Student: The target is a transcriptional regulator from Mycolicibacterium: MIRFEIRPLISLPWASRLGKMSEYPDLEHRMRRLMGDDWWNQEANRIAFETNPQYRDIVVTELRKAPWAPGIFKGVDRATNLARQSPLIGKHLGDTAEAQWHDWKKTLGDLRYPEKEWLRWLPRVISGDFDDGRHRITYLRAHRDPDHPVLVQVHH

The starting minibinder is: MESDEVVEKVENVDEDEMEVWIDLYNKKGQKVELYVEIEKDDGGIMGNAVFIIENDDDDDDDKIFFNFEVPSKEELIKKLKKIIELYEKLVKQ

Predicted structure:
């Protein structure tokens, strides 16, 4: 039920609840202050992202500090291009980072940072929401067009 | 030497961005990567660097991330030489 898919950013679920006290405490505090009760709501966050410059400023300022931010744009694009040329598109993905890493290494050979990082830790979409990767996808949205293709994993 | 190679690369980089990537293996046989992304804007030169030690496939890699800002290409070269020295020490452990 898990598949590798290349999706335009616009087709992915809209993230809510931006922030995580263990990893992004400043992002969480700023987004909760800005959004209030709407912090939980996907549609409200989409509207705020699209119409409120302060929302976008918070996203960019806080997420560029993340340990995954170095090279992420090149990593996503390179990973997506490698996957487009691969027989793994549309196939079942292993459930763990180790299994995903084994599948990509076996298929693509020796991989390097930054594309290695994206392939090892693919954003995961489950039932119209992100199980993992909502912060990385939101960061991409702040810097890329809505039709920009990204490699993700999808639970159907 | 890898420091000299990086200096030559910086001298020939496009105006707006540059990428440095190096991998070596430590005494335990682990791959140790250095990745640096460098961007130039009107205010100066910004860099984001990460050292990565690959662990066994069932463990997360160890990473050390940092950023820096330098006012010029000359200072960039000095900073990159220091980063590479730290990287080489990390590899030799």
């Amino acid at each position: 039920m898990i598949r590798f898919e290349i999706r335009p950013l616009i087709s992915l679920p809209w993230a809510s609840r931006l922030g995580k006290m263990s990893e992004y405490p400043d992002l969480e505090h700023r987004m909760r202050r800005l959004m209030g009760d709407d912090w939980w709501n996907q549609e409200a966050n989409r509207i705020a992202f699209e119409t409120n410059p302060q929302y976008r400023d918070i996203v960019v300022t806080e997420l560029r500090k993340a340990p995954w931010a170095p090279g992420i744009f090149k990593g996503v694009d390179r990973a997506t291009n490698l996957a487009r040329q691969s027989p793994l598109i549309g196939k079942h993905l292993g459930d763990t980072a180790e299994a995903q890493w084994h599948d990509w290494k076996k298929t693509l050979g020796d991989l390097r940072y930054p594309e290695k990082e994206w392939l090892r830790w693919l954003p995961r979409v489950i039932s119209g929401d992100f199980d993992d990767g909502r912060h990385r996808i939101t960061y991409l949205r702040a810097h890329r067009d809505p039709d920009h293709p990204v490699l993700v994993q999808v639970h159907h | 030497m890898e420091s000299d190679e990086v200096v030559e690369k910086v001298e020939n980089v496009d105006e707006d961005e540059m990428e440095v990537w190096i991998d070596l293996y430590n005494k335990k046989g682990q791959k140790v990567e250095l990745y640096v992304e460098i961007e130039k804007d009107d205010g100066g030169i910004m860099g984001n660097a990460v050292f990565i030690i690959e662990n066994d496939d069932d463990d997360d890699d160890d990473k050390i991330f940092f950023n820096f800002e330098v006012p010029s290409k000359e200072e960039l070269i000095k900073k990159l030489k220091k980063i590479i020295e730290l990287y080489e020490k990390l590899v030799k452990q």

Tutor: All the structures here are computed models, and the binding outcomes are predictions drawn from them, not measurements.

Student: Would you keep or drop N67L, on the binder's fourth strand?

Tutor: Either way; predicted binding doesn't shift. N67 has no lasting contact with the target, and leucine only grazes the target's R64, probably burying too little surface to matter. The starting design remains the running best.

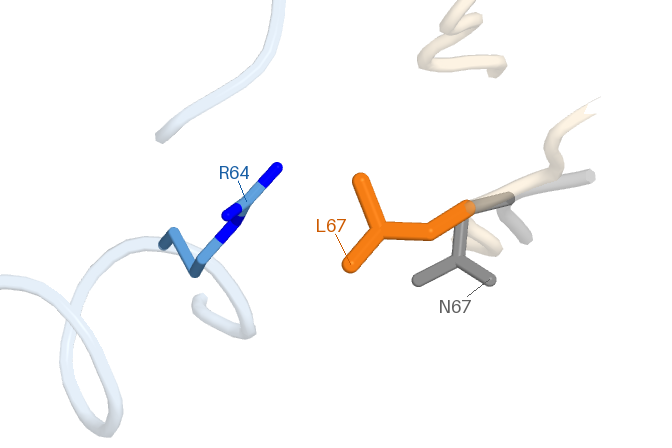
N67L beside the target's R64, with the old side chain gray, the new one orange and target residues blue. Only one of the repeated predictions is pictured each time, with dashes for its possible hydrogen bonds; only those that persist from model to model count as bonds in the text.

Student: How would binding shift if the binder took on the loop edit D58E?

Tutor: It is not predicted to shift, so the edit is set aside. Aspartate brushes the target's E98, while the longer glutamate finds no regular partner. The binder's D57 loses its salt bridge to the target's K105, apparently at little cost.

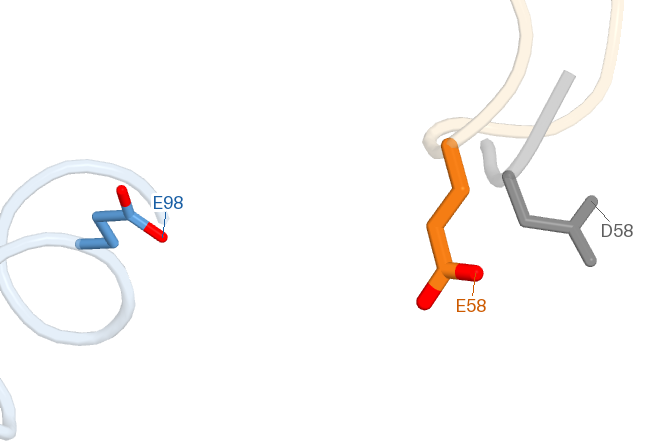
D58E with the target's E98.

Student: Would one expect E33D on the second strand, with F65L on the fourth, to bind less well than the running best?

Tutor: No, comparable binding is expected, and neither edit is kept. E33 hydrogen-bonds to the backbone of the target's Y113 and pairs with its K116; the shorter aspartate does neither. Meanwhile F65 rests against the target's P67, and leucine extends that contact to K65, A66 and P70. A gain may offset a loss, or both may be minor.

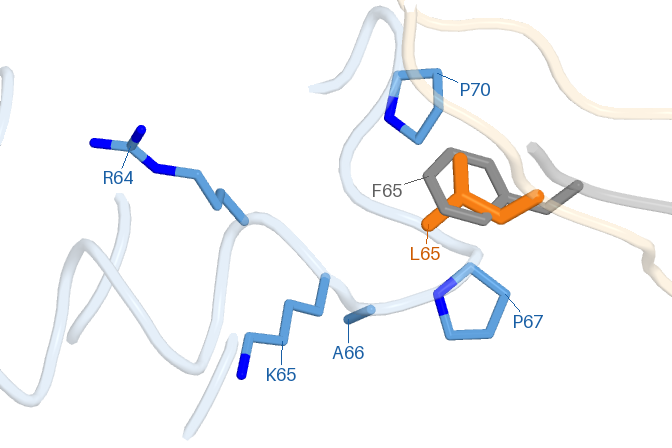
F65L with the target's R64, K65, A66, P67 and P70.

Student: Is this a worse binder after E19R, on the first strand?

Tutor: Yes, it is predicted to bind worse, so E19 stays. The glutamate forms a salt bridge with the target's R78. The arginine variant has no reliably placed complex, so its contacts are unknown, but a positive charge facing R78 and nearby K74 would plausibly be repelled.

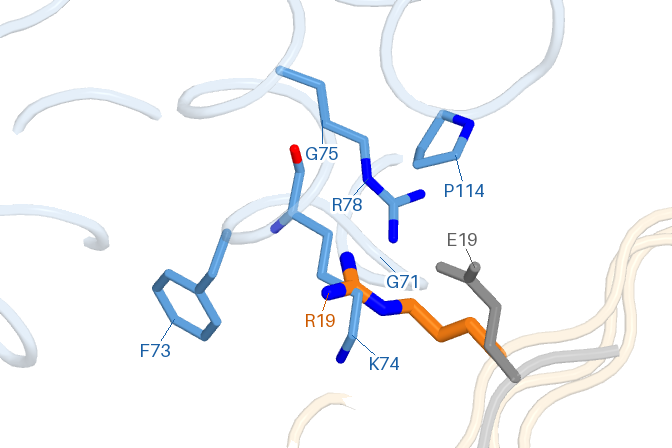
E19R overlaid on the earlier design's pose, near the target's K74, R78 and P114.

Student: What is your verdict on E33R with the loop edit E54D: help, hindrance or neither?

Tutor: A large hindrance in the prediction, and both are dropped. The original glutamates each pair with the target's K116, and E33 also holds the backbone of its Y113. The variant's pose is too uncertain to read. Shortening residue 33 was tolerated, so I suspect its charge reversal next to K116, though E54D may contribute.

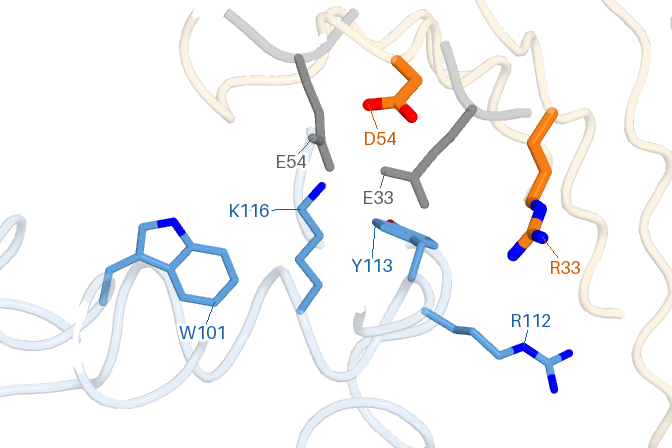
E33R and E54D with the target's W101, R112, Y113 and K116.

Student: True or false: K9S in the first helix, with W21I on the first strand, would boost affinity.

Tutor: False; predicted affinity stays level, and neither is adopted. Residue 9 makes no persistent target contact in either form. Isoleucine lies against the target's R112 as tryptophan does, suggesting that a large ring is optional there. The binder's E37 loses its salt bridge to the target's K74.

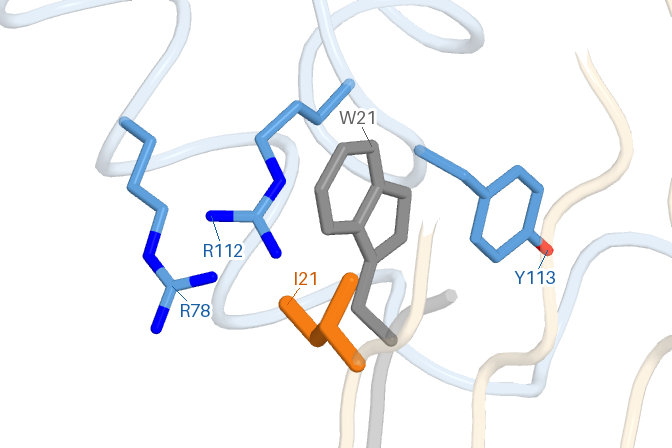
W21I with the target's R78, R112 and Y113.

Student: Would you keep or drop E19A with F65W?

Tutor: Either way; modelled binding is about the same, so the running best stands. Alanine gives up the salt bridge to the target's R78 and sits against its K74, while tryptophan meets the target's P67 as phenylalanine does. This hints that E19R suffers more from adding a positive charge than from removing a negative one, although the accompanying edit clouds the comparison.

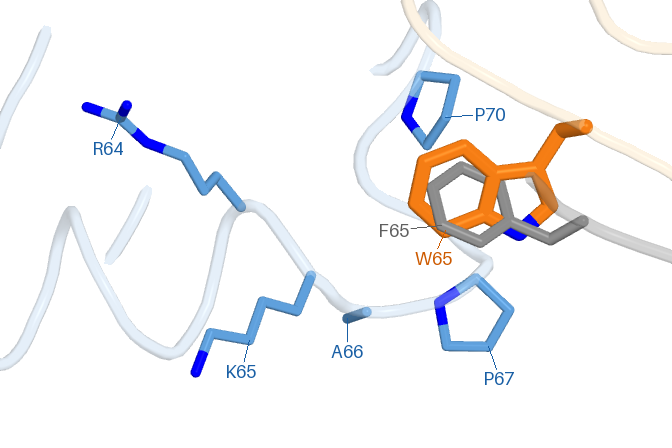
F65W with the target's R64, K65, A66, P67 and P70.

Student: How would binding shift with I52V, on the third strand, plus E54F?

Tutor: It is expected to hold steady, and we leave both behind. Valine preserves isoleucine's contact with the target's Y113. Phenylalanine replaces the salt bridge to the target's K116 with packing against Y113 and K116. The binder's E33 also loses K116, and its D59 and D61 let go of the target's R120. Added nonpolar contact may compensate for those polar losses.

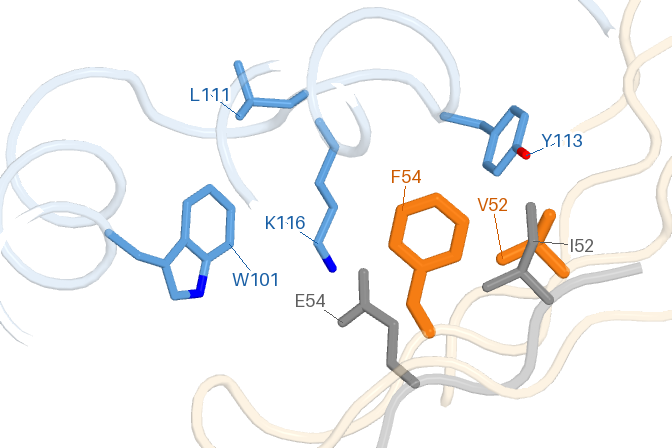
I52V and E54F with the target's W101, L111, Y113 and K116.

Student: Would one expect N48D on the third strand, with I77A in the second helix, to bind less well than the running best?

Tutor: No, better binding is expected, and this candidate becomes the running best. Residue 48 lies against the target's P70 before and after, and residue 77 has no regular target contact. Elsewhere, the binder's E17 moves its salt bridge from the target's K74 to R78, and W21 gains a hydrogen bond to the target's Y113 backbone, while the E33 and D57 salt bridges lapse. Extra negative charge might suit this basic surface, or alanine might adjust the fold; neither edit can be credited alone.

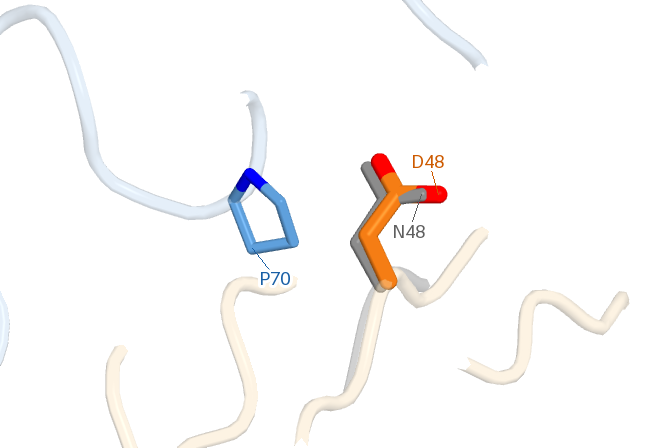
N48D with the target's P70.

Student: Is it a worse binder after F65V?

Tutor: No, it is predicted to bind better, and V65 joins the running best. Phenylalanine now touches the target's P67 and P70; valine keeps only P67, while the binder's K63 gains contact with the target's Y113. Valine favors strands and is compact, so it may let the sheet settle better. Leucine and tryptophan brought no gain, though they came with other edits on the starting design.

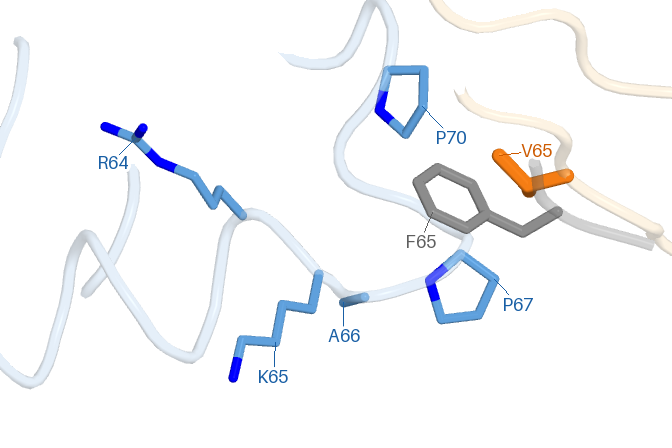
F65V with the target's R64, K65, A66, P67 and P70.

Student: And your verdict on N67L in this running best: help, hindrance or neither?

Tutor: A predicted hindrance, so N67 stays. Neither side chain holds onto the target, but the binder's V65 loses the target's P67, and its K63 loses Y113. The effect seems indirect, perhaps disturbing how the fourth strand sits once valine is present. An edit that was harmless earlier need not remain so.

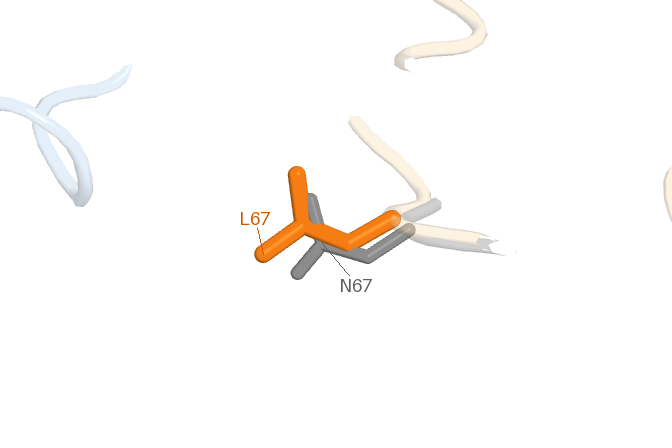
N67L, with no target residue close enough to draw.

Student: True or false: D58E together with N67L would boost affinity.

Tutor: False; predicted affinity goes down, and both are dropped. Residue 58 merely trades a glancing touch on the target's W121 for one on R120, while the binder's D57 loses its backbone hydrogen bond to R120. L67 again finds no partner, and V65 again leaves the target's P67. Since N67L alone does that too, it may be enough to explain the decline.

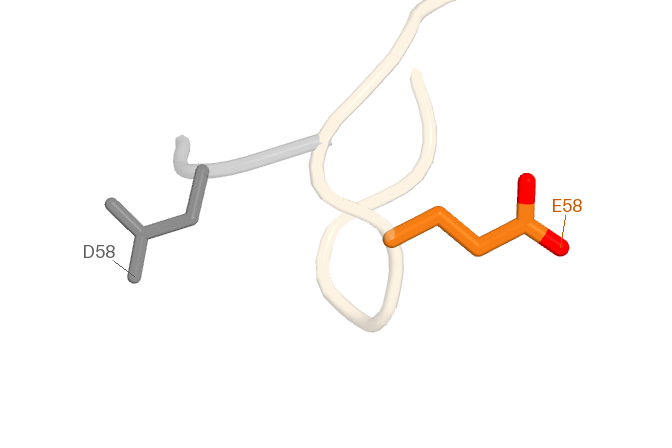
D58E with the old binder overlaid on the new pose and no target residue close enough to draw.

Student: Would you keep or drop W21Y with E33Q?

Tutor: Drop it; predicted binding suffers. Tyrosine keeps tryptophan's contact with the target's R112, loses the hydrogen bond to the Y113 backbone, and adds a hydrogen bond to R78 and contact with P114. Glutamine retains residue 33's own bond to that backbone but, being neutral, forfeits the salt bridges E33 now makes to the target's R112 and K116. The lost charge is a plausible cause, though V65 also slips off the target's P67.

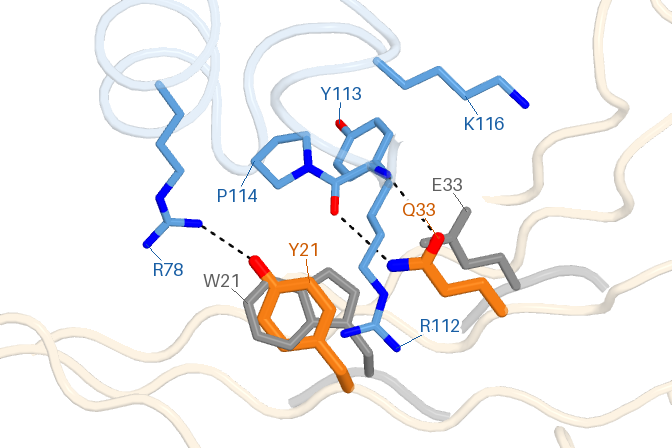
W21Y and E33Q with the target's R78, R112, Y113, P114 and K116.

Student: How would binding shift with W21Y plus M46R, on the third strand?

Tutor: It is predicted to strengthen, making this the running best. Tyrosine again lies against the target's R112 without tryptophan's bond to the Y113 backbone, and residue 46 has no stable target contact either way. The binder's E17 and K31 gain salt bridges to the target's K74 and D110, while D23 and E33 lose theirs to R112. These exchanges don't clearly explain the gain or assign it to either edit. They do show that tyrosine is workable, which adds to the suspicion of E33Q.

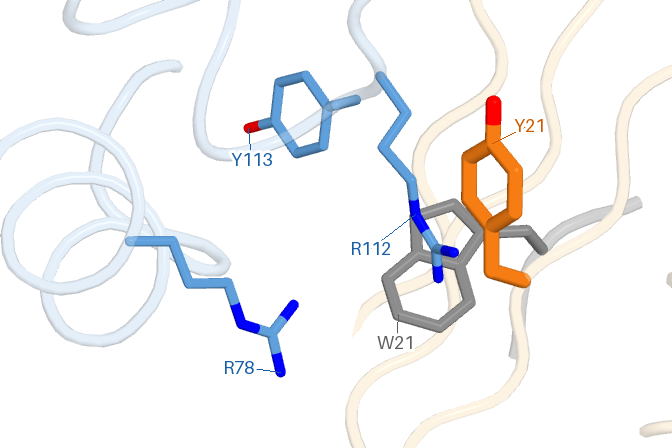
W21Y with the target's R78, R112 and Y113.

Student: Would one expect D58E on this design to bind less well than the running best?

Tutor: No, comparable binding is expected, so D58 stays. Aspartate has no consistent partner here, and glutamate only skims the target's R120. As before, this position seems too peripheral for a slightly longer acid to matter.

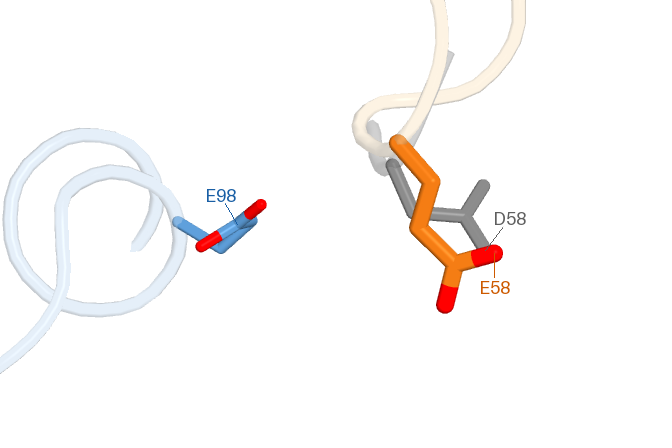
D58E with the target's E98.

Student: Which design is best overall?

Tutor: The one carrying W21Y, M46R, N48D, F65V and I77A. It is predicted to bind far better than the start, with a confidently modelled interface.

Its sequence is: MESDEVVEKVENVDEDEMEVYIDLYNKKGQKVELYVEIEKDDGGIRGDAVFIIENDDDDDDDKIVFNFEVPSKEELAKKLKKIIELYEKLVKQ

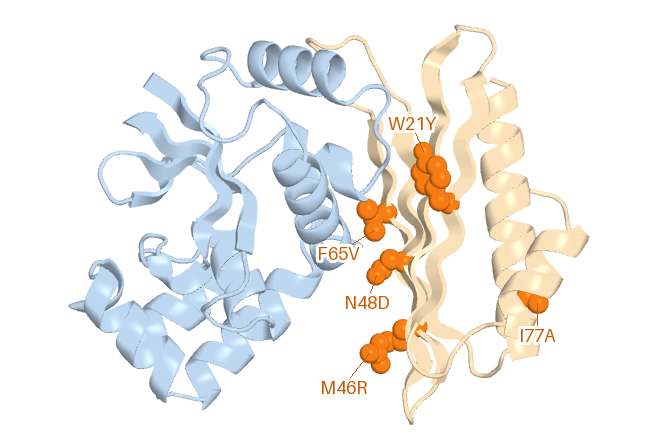
The whole final complex, with the target pale blue, the binder pale orange and side chains that differ from the start as orange spheres.

Student: What does this target want from a binder?

Tutor: The predictions favor an acidic sheet around a nonpolar patch. Binder glutamates at 17 and 37 meet the target's K74, E19 meets R78 and R112, and E33 and E54 meet K116. E33 and E37 also hydrogen-bond to the target's backbone at Y113 and G71. The binder's acidic loop, from D57 to D61, reaches the target's K105, K116, R120 and W121, while binder lysines 31 and 63 pair with the target's D110 and E117.

For packing, the models favor the binder's Y35, V50 and I52 around the target's Y113, D48 beside its P70, and a ring or branched side chain at 21 against its R112. A compact valine is preferred to phenylalanine at binder position 65. Several of these positions were never varied, so their role rests on modelled contacts alone, and R46 and A77 are supported only as parts of paired edits.

The predictions argue against arginine at binder position 19, against leucine at 67 once V65 is present, and, less directly, against neutralizing or reversing the charge at 33.